Side-chain swaps in a minibinder against a DUF3168 domain-containing protein

The target was a DUF3168 domain-containing protein from Sphingomonadales.

Target sequence: MTSMDAHFGRPNLLRNKDIRRRGADPLPLLLAQLLLRAGRPTVIDRTTSRPWASALFEGQRHTIWLRFSGAEAQKQKDRLLAGLDDAEWTLPGHFVADIAVDGEGVADEDVWVRLSALTIRDW

Starting binder sequence: MLSYKKRKFVKELKEYFEEIKKEIEENGPDFLDEEYARQVLELFKIFRRMGKHPDEKLEEIFERIHEAKKRRR

A model of the two together, with the target as the first chain:
Amino acid sequence: MTSMDAHFGRPNLLRNKDIRRRGADPLPLLLAQLLLRAGRPTVIDRTTSRPWASALFEGQRHTIWLRFSGAEAQKQKDRLLAGLDDAEWTLPGHFVADIAVDGEGVADEDVWVRLSALTIRDW
Amino acid sequence: MLSYKKRKFVKELKEYFEEIKKEIEENGPDFLDEEYARQVLELFKIFRRMGKHPDEKLEEIFERIHEAKKRRR
């Protein structure tokens, strides 16, 4: 009784509910692509992922901490963030609906960035 | 310029917003709860970040449902 259901009779409210496999976990491949954009010696310090659902969509929201070090740290951060909203991601069975900076700063002379990324399973 | 998947997402999101608006107008918002409203408010934000303009009256309904729960401890 907590969701709109078959009374509406519209297929676009719920679809692909019976797909047993929704694709592999998208996070590892997303991280690899982020590291390629940032360049060495950038690293991922930490990630968390939480289930996410809204409307007709299901997926995960990921929080990703990147750390940039060395003489090119700031330039690498700027390069990673430039055009982030328009970036194309290759994630089989998934789509990045949103990705944005959620925090940034400097710690121990390293530059860090926290990203929030929403991956949605293909619908 | 939006990719194919982003254009598909925007199109389906617009359709969802229209359908849930009609459902609310016909039957009231009682089928919504605070957590569902919070999740849909994220979609309004994403929609704006893609350069789109959500229905502000619809967004207010979700905001009120979300805010009503916050007063409980």

All structures and outcomes here were computed, and none was checked by experiment.

The first variant, F9L+E42Q, was a far poorer predicted binder than the starting design, which served as the parent sequence. On the binder's first helix, F9 had rested against target F57, F95, A97, I120 and W123. On its second helix, E42 had made a hydrogen bond to target W52 and a salt bridge to target R61. Leucine offers less hydrophobic surface and glutamine lacks the charge, so either swap could have hurt, but the variant had no reliable pose to inspect.

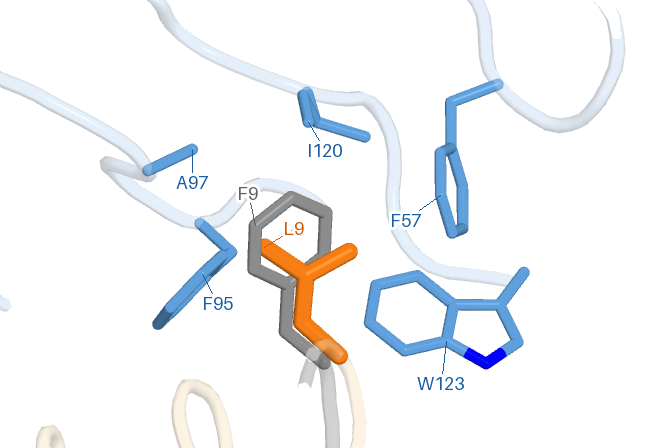
Binder swap F9L, with the old side chain in gray, the new one in orange, and target F57, F95, A97, I120 and W123 in blue. Only one of the repeated predictions is pictured each time, with dashes for its possible hydrogen bonds; only those that persist from model to model count as bonds in the text.

With K8P+E42R, predicted binding was much weaker, and the binder could not be placed with confidence. Binder K8 had lain against target W123. Proline lacks the backbone amide hydrogen that a helix relies on and may have distorted the first helix, while arginine at binder position 42 may have repelled target R61. The two effects could not be separated.

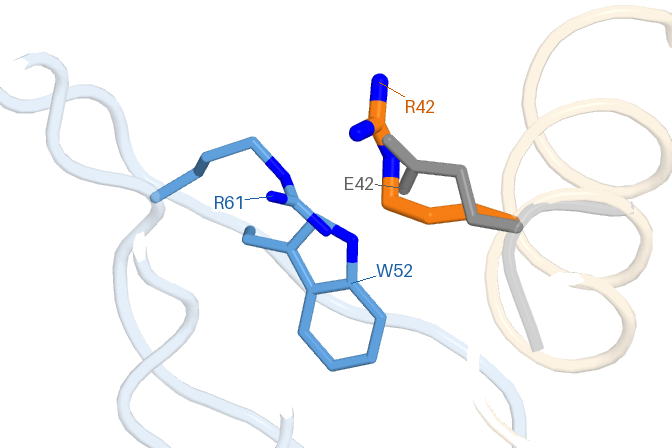
Binder swap E42R beside target W52 and R61, with the variant laid onto the parent's pose.

The calculation also strongly disfavored S3Y+F9V. Binder S3, in a loop, had only grazed target E88, whereas F9 had covered a broad hydrophobic patch. Valine is short, branches close to the backbone and suits helices poorly, which made it the likelier cause. That remained an inference, since the swaps came together and the new pose was uncertain.

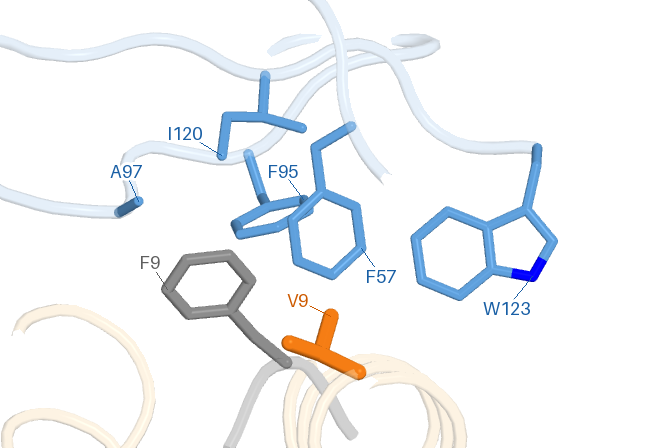
Binder swap F9V among target F57, F95, A97, I120 and W123.

E23R left predicted binding about the same, and the parent sequence was kept. Binder E23, on the first helix, had leaned on target F8, while the arginine found no consistent partner. Neither that contact nor the negative charge at this position appeared to matter much.

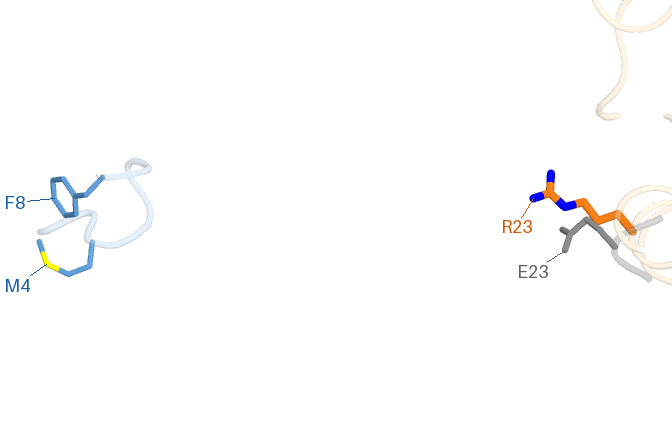
Binder swap E23R with target M4 and F8.

Q39E+E42K was expected to be a weaker binder than the parent sequence. On the second helix, binder E39 still touched target S54 but lacked the backbone hydrogen bond that Q39 had made. Binder K42 lay against target W52 and hydrogen-bonded to the backbone of target A53, giving up the glutamate's bonds to target W52 and R61. As the pose moved, binder Y16 reached target L56, and binder I46 exchanged target D98 for L118. The new contacts apparently did not repay the lost polar ones.

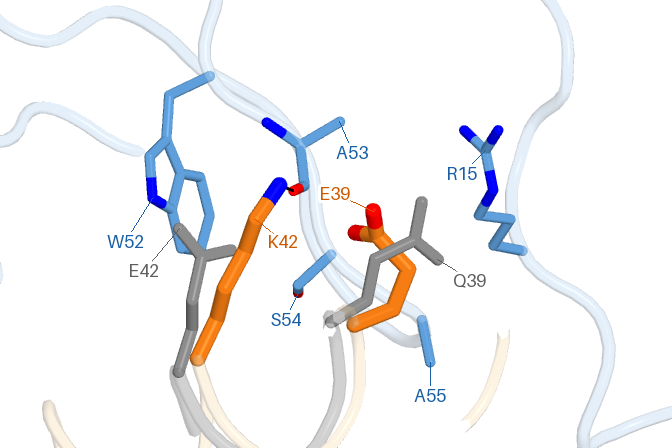
Binder swaps Q39E+E42K near target R15, W52, A53, S54 and A55, with the old binder laid onto the new pose.

For K6Q+E23L, predicted binding was far weaker, and no dependable pose emerged. Binder K6, on the first helix, had rested on target F95 and donated a hydrogen bond to the backbone of target D85. Lysine suits that double role, with a long hydrocarbon stem and a charged tip. Because binder position 23 had tolerated arginine, suspicion fell more on K6Q, although leucine there was never examined alone.

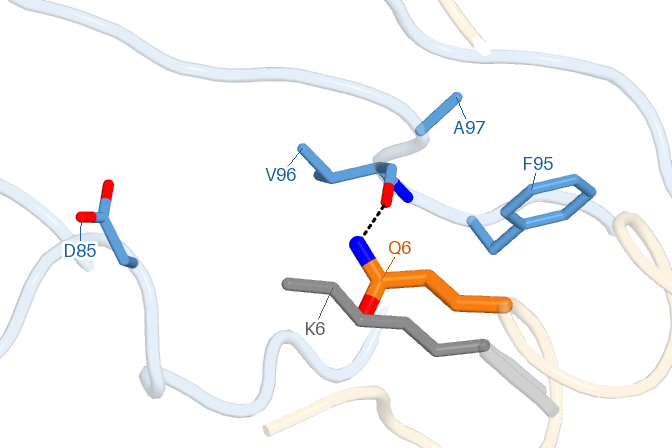
Binder swap K6Q with target D85, F95, V96 and A97.

F9P+I46V gave a much poorer predicted binder. Proline removed the ring that had faced the target's hydrophobic patch and probably disturbed the first helix too. Valine shortened binder I46, which had touched target D98 from the second helix. The complex was too uncertain to show what either new residue did.

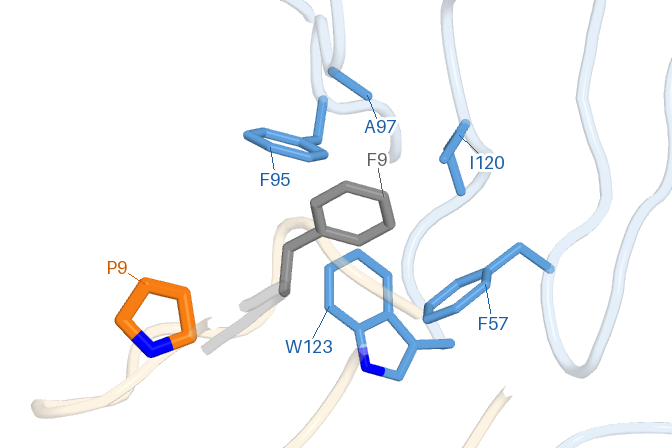
Binder swap F9P against target F57, F95, A97, I120 and W123, with the variant laid onto the parent's pose.

E12W+E19T was disfavored by the calculation. Both swaps took an acid off the first helix. Binder E12 had lain against target F57 and W123 and hydrogen-bonded to the latter, while binder E19 had formed a salt bridge with target R10. Losing either polar interaction could have contributed, but the new contacts could not be assigned reliably.

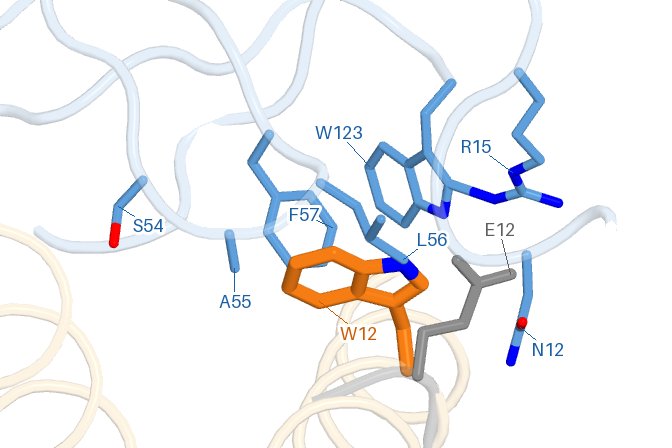
Binder swap E12W near target residues including A55, L56, F57 and W123, with the variant laid onto the parent's pose.

Predicted binding was also weaker with S3D+K5V, whose pose was unresolved. Binder K5, on the first helix, had made a salt bridge to target D122, a hydrogen bond to the backbone of target H94 and a packing contact with target F95. A valine side chain can supply neither polar bond. Aspartate at binder position 3 may also have been unwelcome near the like charge of target E88.

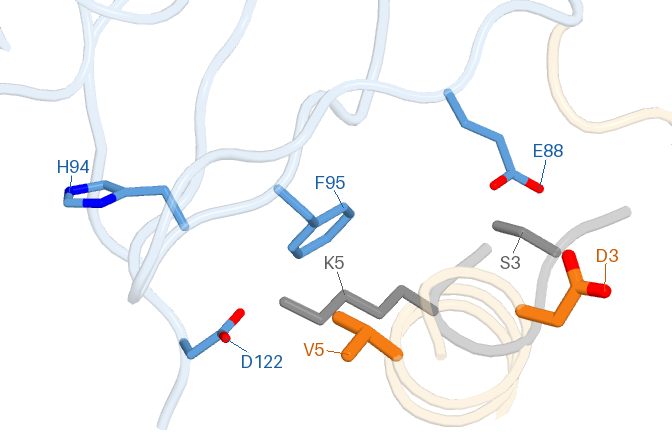
Binder swaps S3D+K5V with target E88, H94, F95 and D122.

Y36F was neither favored nor disfavored, and it was not carried forward. Binder Y36, on the second helix, had just brushed target A55, and the phenylalanine made no lasting contact. The pose adjusted, bringing binder Y16 against target L56 and binder E42 into packing contact with target W52. The tyrosine hydroxyl seemed dispensable, and the added contacts brought no evident net benefit.

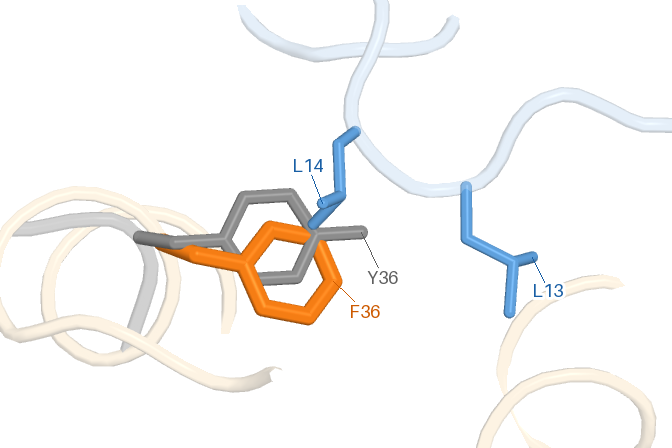
Binder swap Y36F near target L13 and L14, with the old binder laid onto the new pose.

E12W on its own was a poorer predicted binder, so this swap did not need E19T to do harm. No trustworthy pose was obtained. Although target F57 and W123 are aromatic, another large ring beside them did not help. Tryptophan may have been too bulky, and it could not accept a hydrogen bond from target W123 as a glutamate can.

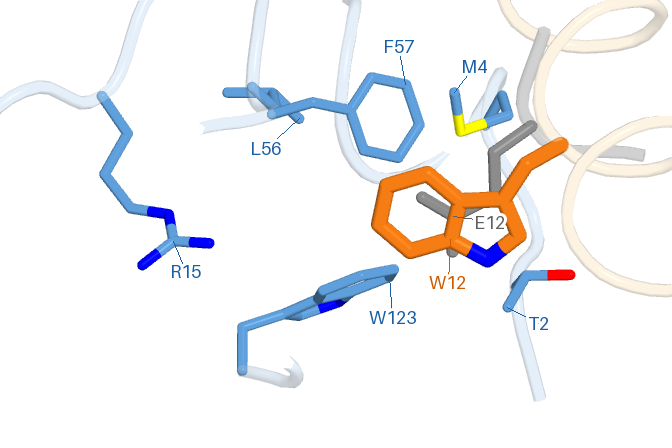
Binder swap E12W with target T2, M4, R15, L56, F57 and W123.

I46R was expected to be a far weaker binder. Binder I46 had touched target D98, so an arginine might have formed a salt bridge, yet the variant found no convincing placement. Binder R49 already paired with that aspartate, and target R61 lay nearby. Another long, positive side chain may have brought crowding or repulsion to a site that suited a compact nonpolar one.

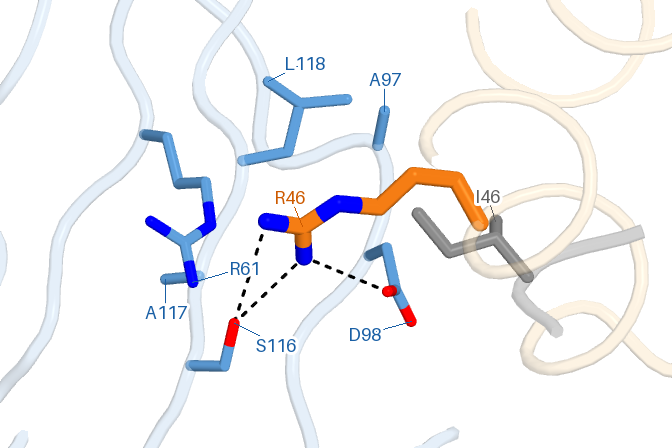
Binder swap I46R among target R61, A97, D98, S116, A117 and L118.

With F9M+Q39R, predicted binding was far stronger, and this variant became the parent sequence. Binder M9 kept contact with target F57, F95 and W123 but no longer reached A97 or I120. Binder R39 lay along target S54 and A55, hydrogen-bonded to the backbone of S54 and made a backbone-to-backbone hydrogen bond with A55.

The pose shifted as well. Binder Y16, E42 and L43 gained packing against target L56, S54 and A55, respectively. Binder E42 lost its salt bridge to target R61, binder L43 left target W52, and binder I46 left target D98. Flexible methionine may have adapted to the aromatic patch while arginine secured the target loop, but neither swap could be credited alone. The outcome did show that a ring at binder position 9 and the bridge to target R61 were not essential.

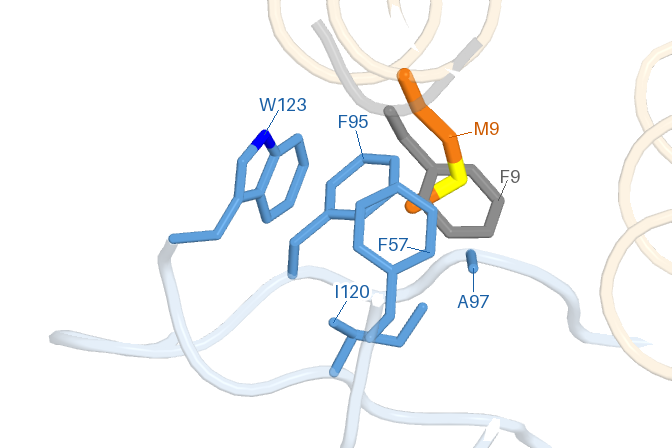
Binder swap F9M with target F57, F95, A97, I120 and W123.

L13I was a better predicted binder and was carried forward, joining M9 and R39 in the parent sequence. This first-helix residue touched target F57 both before and after the swap, and elsewhere binder K8 lost a hydrogen bond to the backbone of target W123. The contacts therefore did not explain the gain, though isoleucine's different branching may have fitted the target ring more closely.

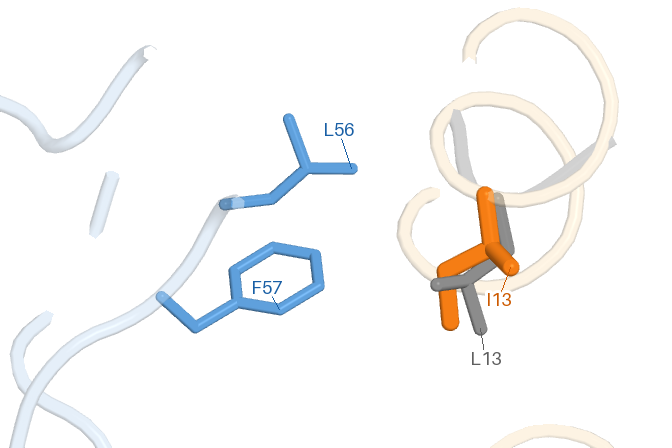
Binder swap L13I beside target L56 and F57, with the old binder laid onto the new pose.

The calculation disfavored E12R+R39E relative to the updated parent sequence. In an altered pose, binder R12 rested on target L56 and F57, giving up the glutamate's packing and hydrogen bond with target W123. Binder E39 stayed against target S54 and A55 and kept the backbone pairing with A55, but lost the hydrogen bond to the S54 backbone. Each charge reversal thus cost a hydrogen bond, and either could have accounted for the decline.

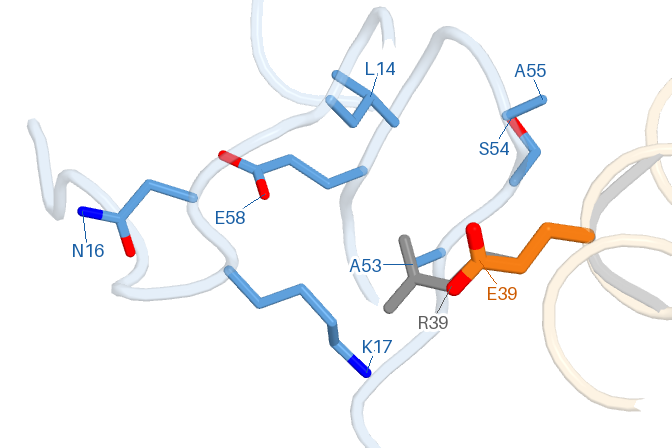
Binder swap R39E near target residues including A53, S54, A55 and E58.

E19D+E23T made predicted binding much weaker. Neither binder position held a persistent contact with the target before or after the swaps, so the interface offered no direct explanation. Aspartate and threonine both favor helices less than glutamate does, and a less stable first helix was one possibility. That would fit the earlier tolerance of helix-friendly arginine at position 23.

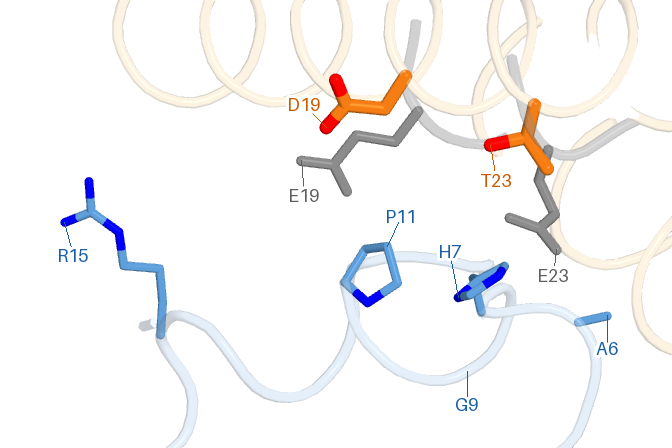
Binder swaps E19D+E23T with target A6, H7, G9, P11 and R15.

M9F+R39Q, which restored two starting residues while keeping I13, was a far poorer predicted binder. Binder F9 regained target A97 and I120, while binder Q39 touched target A53 and S54 and made a backbone hydrogen bond with S54, but none with A55. The pose changed, parting binder Y16 from target L56 and binder E42 from target S54. Binder K6 traded its packing on target F95 for a hydrogen bond to the backbone of target D85. Broader contact at position 9 apparently did not offset these losses, although the two swaps were again inseparable.

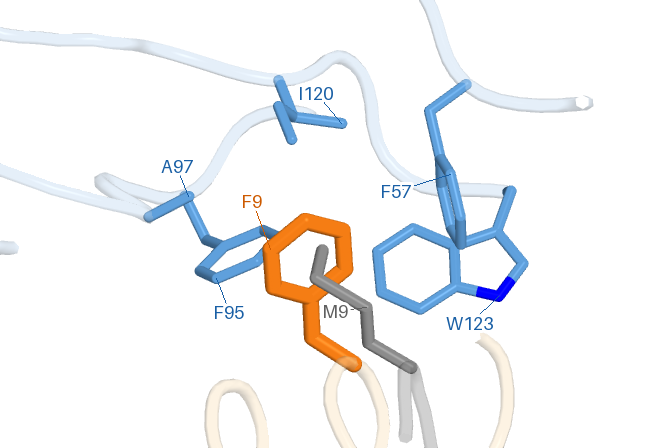
Binder swap M9F among target F57, F95, A97, I120 and W123.

The best design overall carried F9M+L13I+Q39R. Its predicted binding was far stronger than that of the starting design, and its interface was modelled with confidence.

Final binder sequence: MLSYKKRKMVKEIKEYFEEIKKEIEENGPDFLDEEYARRVLELFKIFRRMGKHPDEKLEEIFERIHEAKKRRR

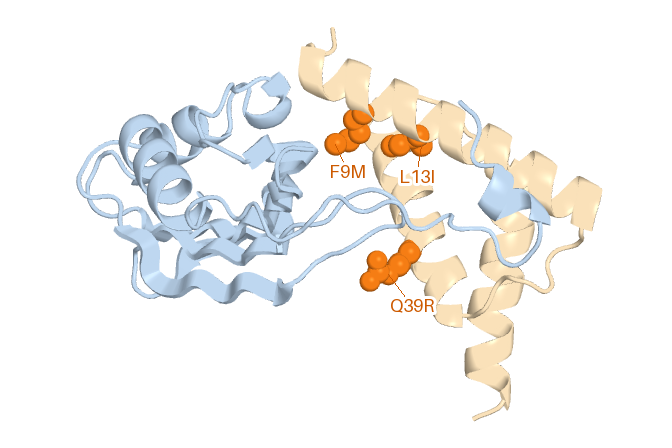
The whole final complex, with the target in pale blue, the binder in pale orange and the side chains from F9M+L13I+Q39R as orange spheres.

The predictions favored a binder whose first helix covered the target's aromatic F57, F95 and W123. Nonpolar side chains served at the center, with flexible methionine at binder position 9 and isoleucine at 13. Around them, long charged residues supplied packing and polar bonds. Binder K5 and K6 lay on target F95, K5 also paired with target D122, and binder K8 and E12 met target W123, with E12 adding a hydrogen bond.

They also favored a close hold on the target loop from W52 to F57. Arginine at binder position 39, whose benefit was seen only together with M9, engaged the backbone of target S54 and A55. Binder E42 hydrogen-bonded to target W52, and binder Y16, L43 and I46 provided hydrophobic packing along the loop. Beside it, binder R49 supplied the positive partner for target D98.

The calculation disfavored tryptophan at binder position 12 and arginine at 46, each as a single swap. With less certainty, because the swaps were paired, it argued against proline in the first helix, leucine or valine at position 9, replacing K5, K6 or E42, and glutamate at 39. It also strongly favored glutamates over the aspartate and threonine pair at binder positions 19 and 23, even though neither position held onto the target in the final design.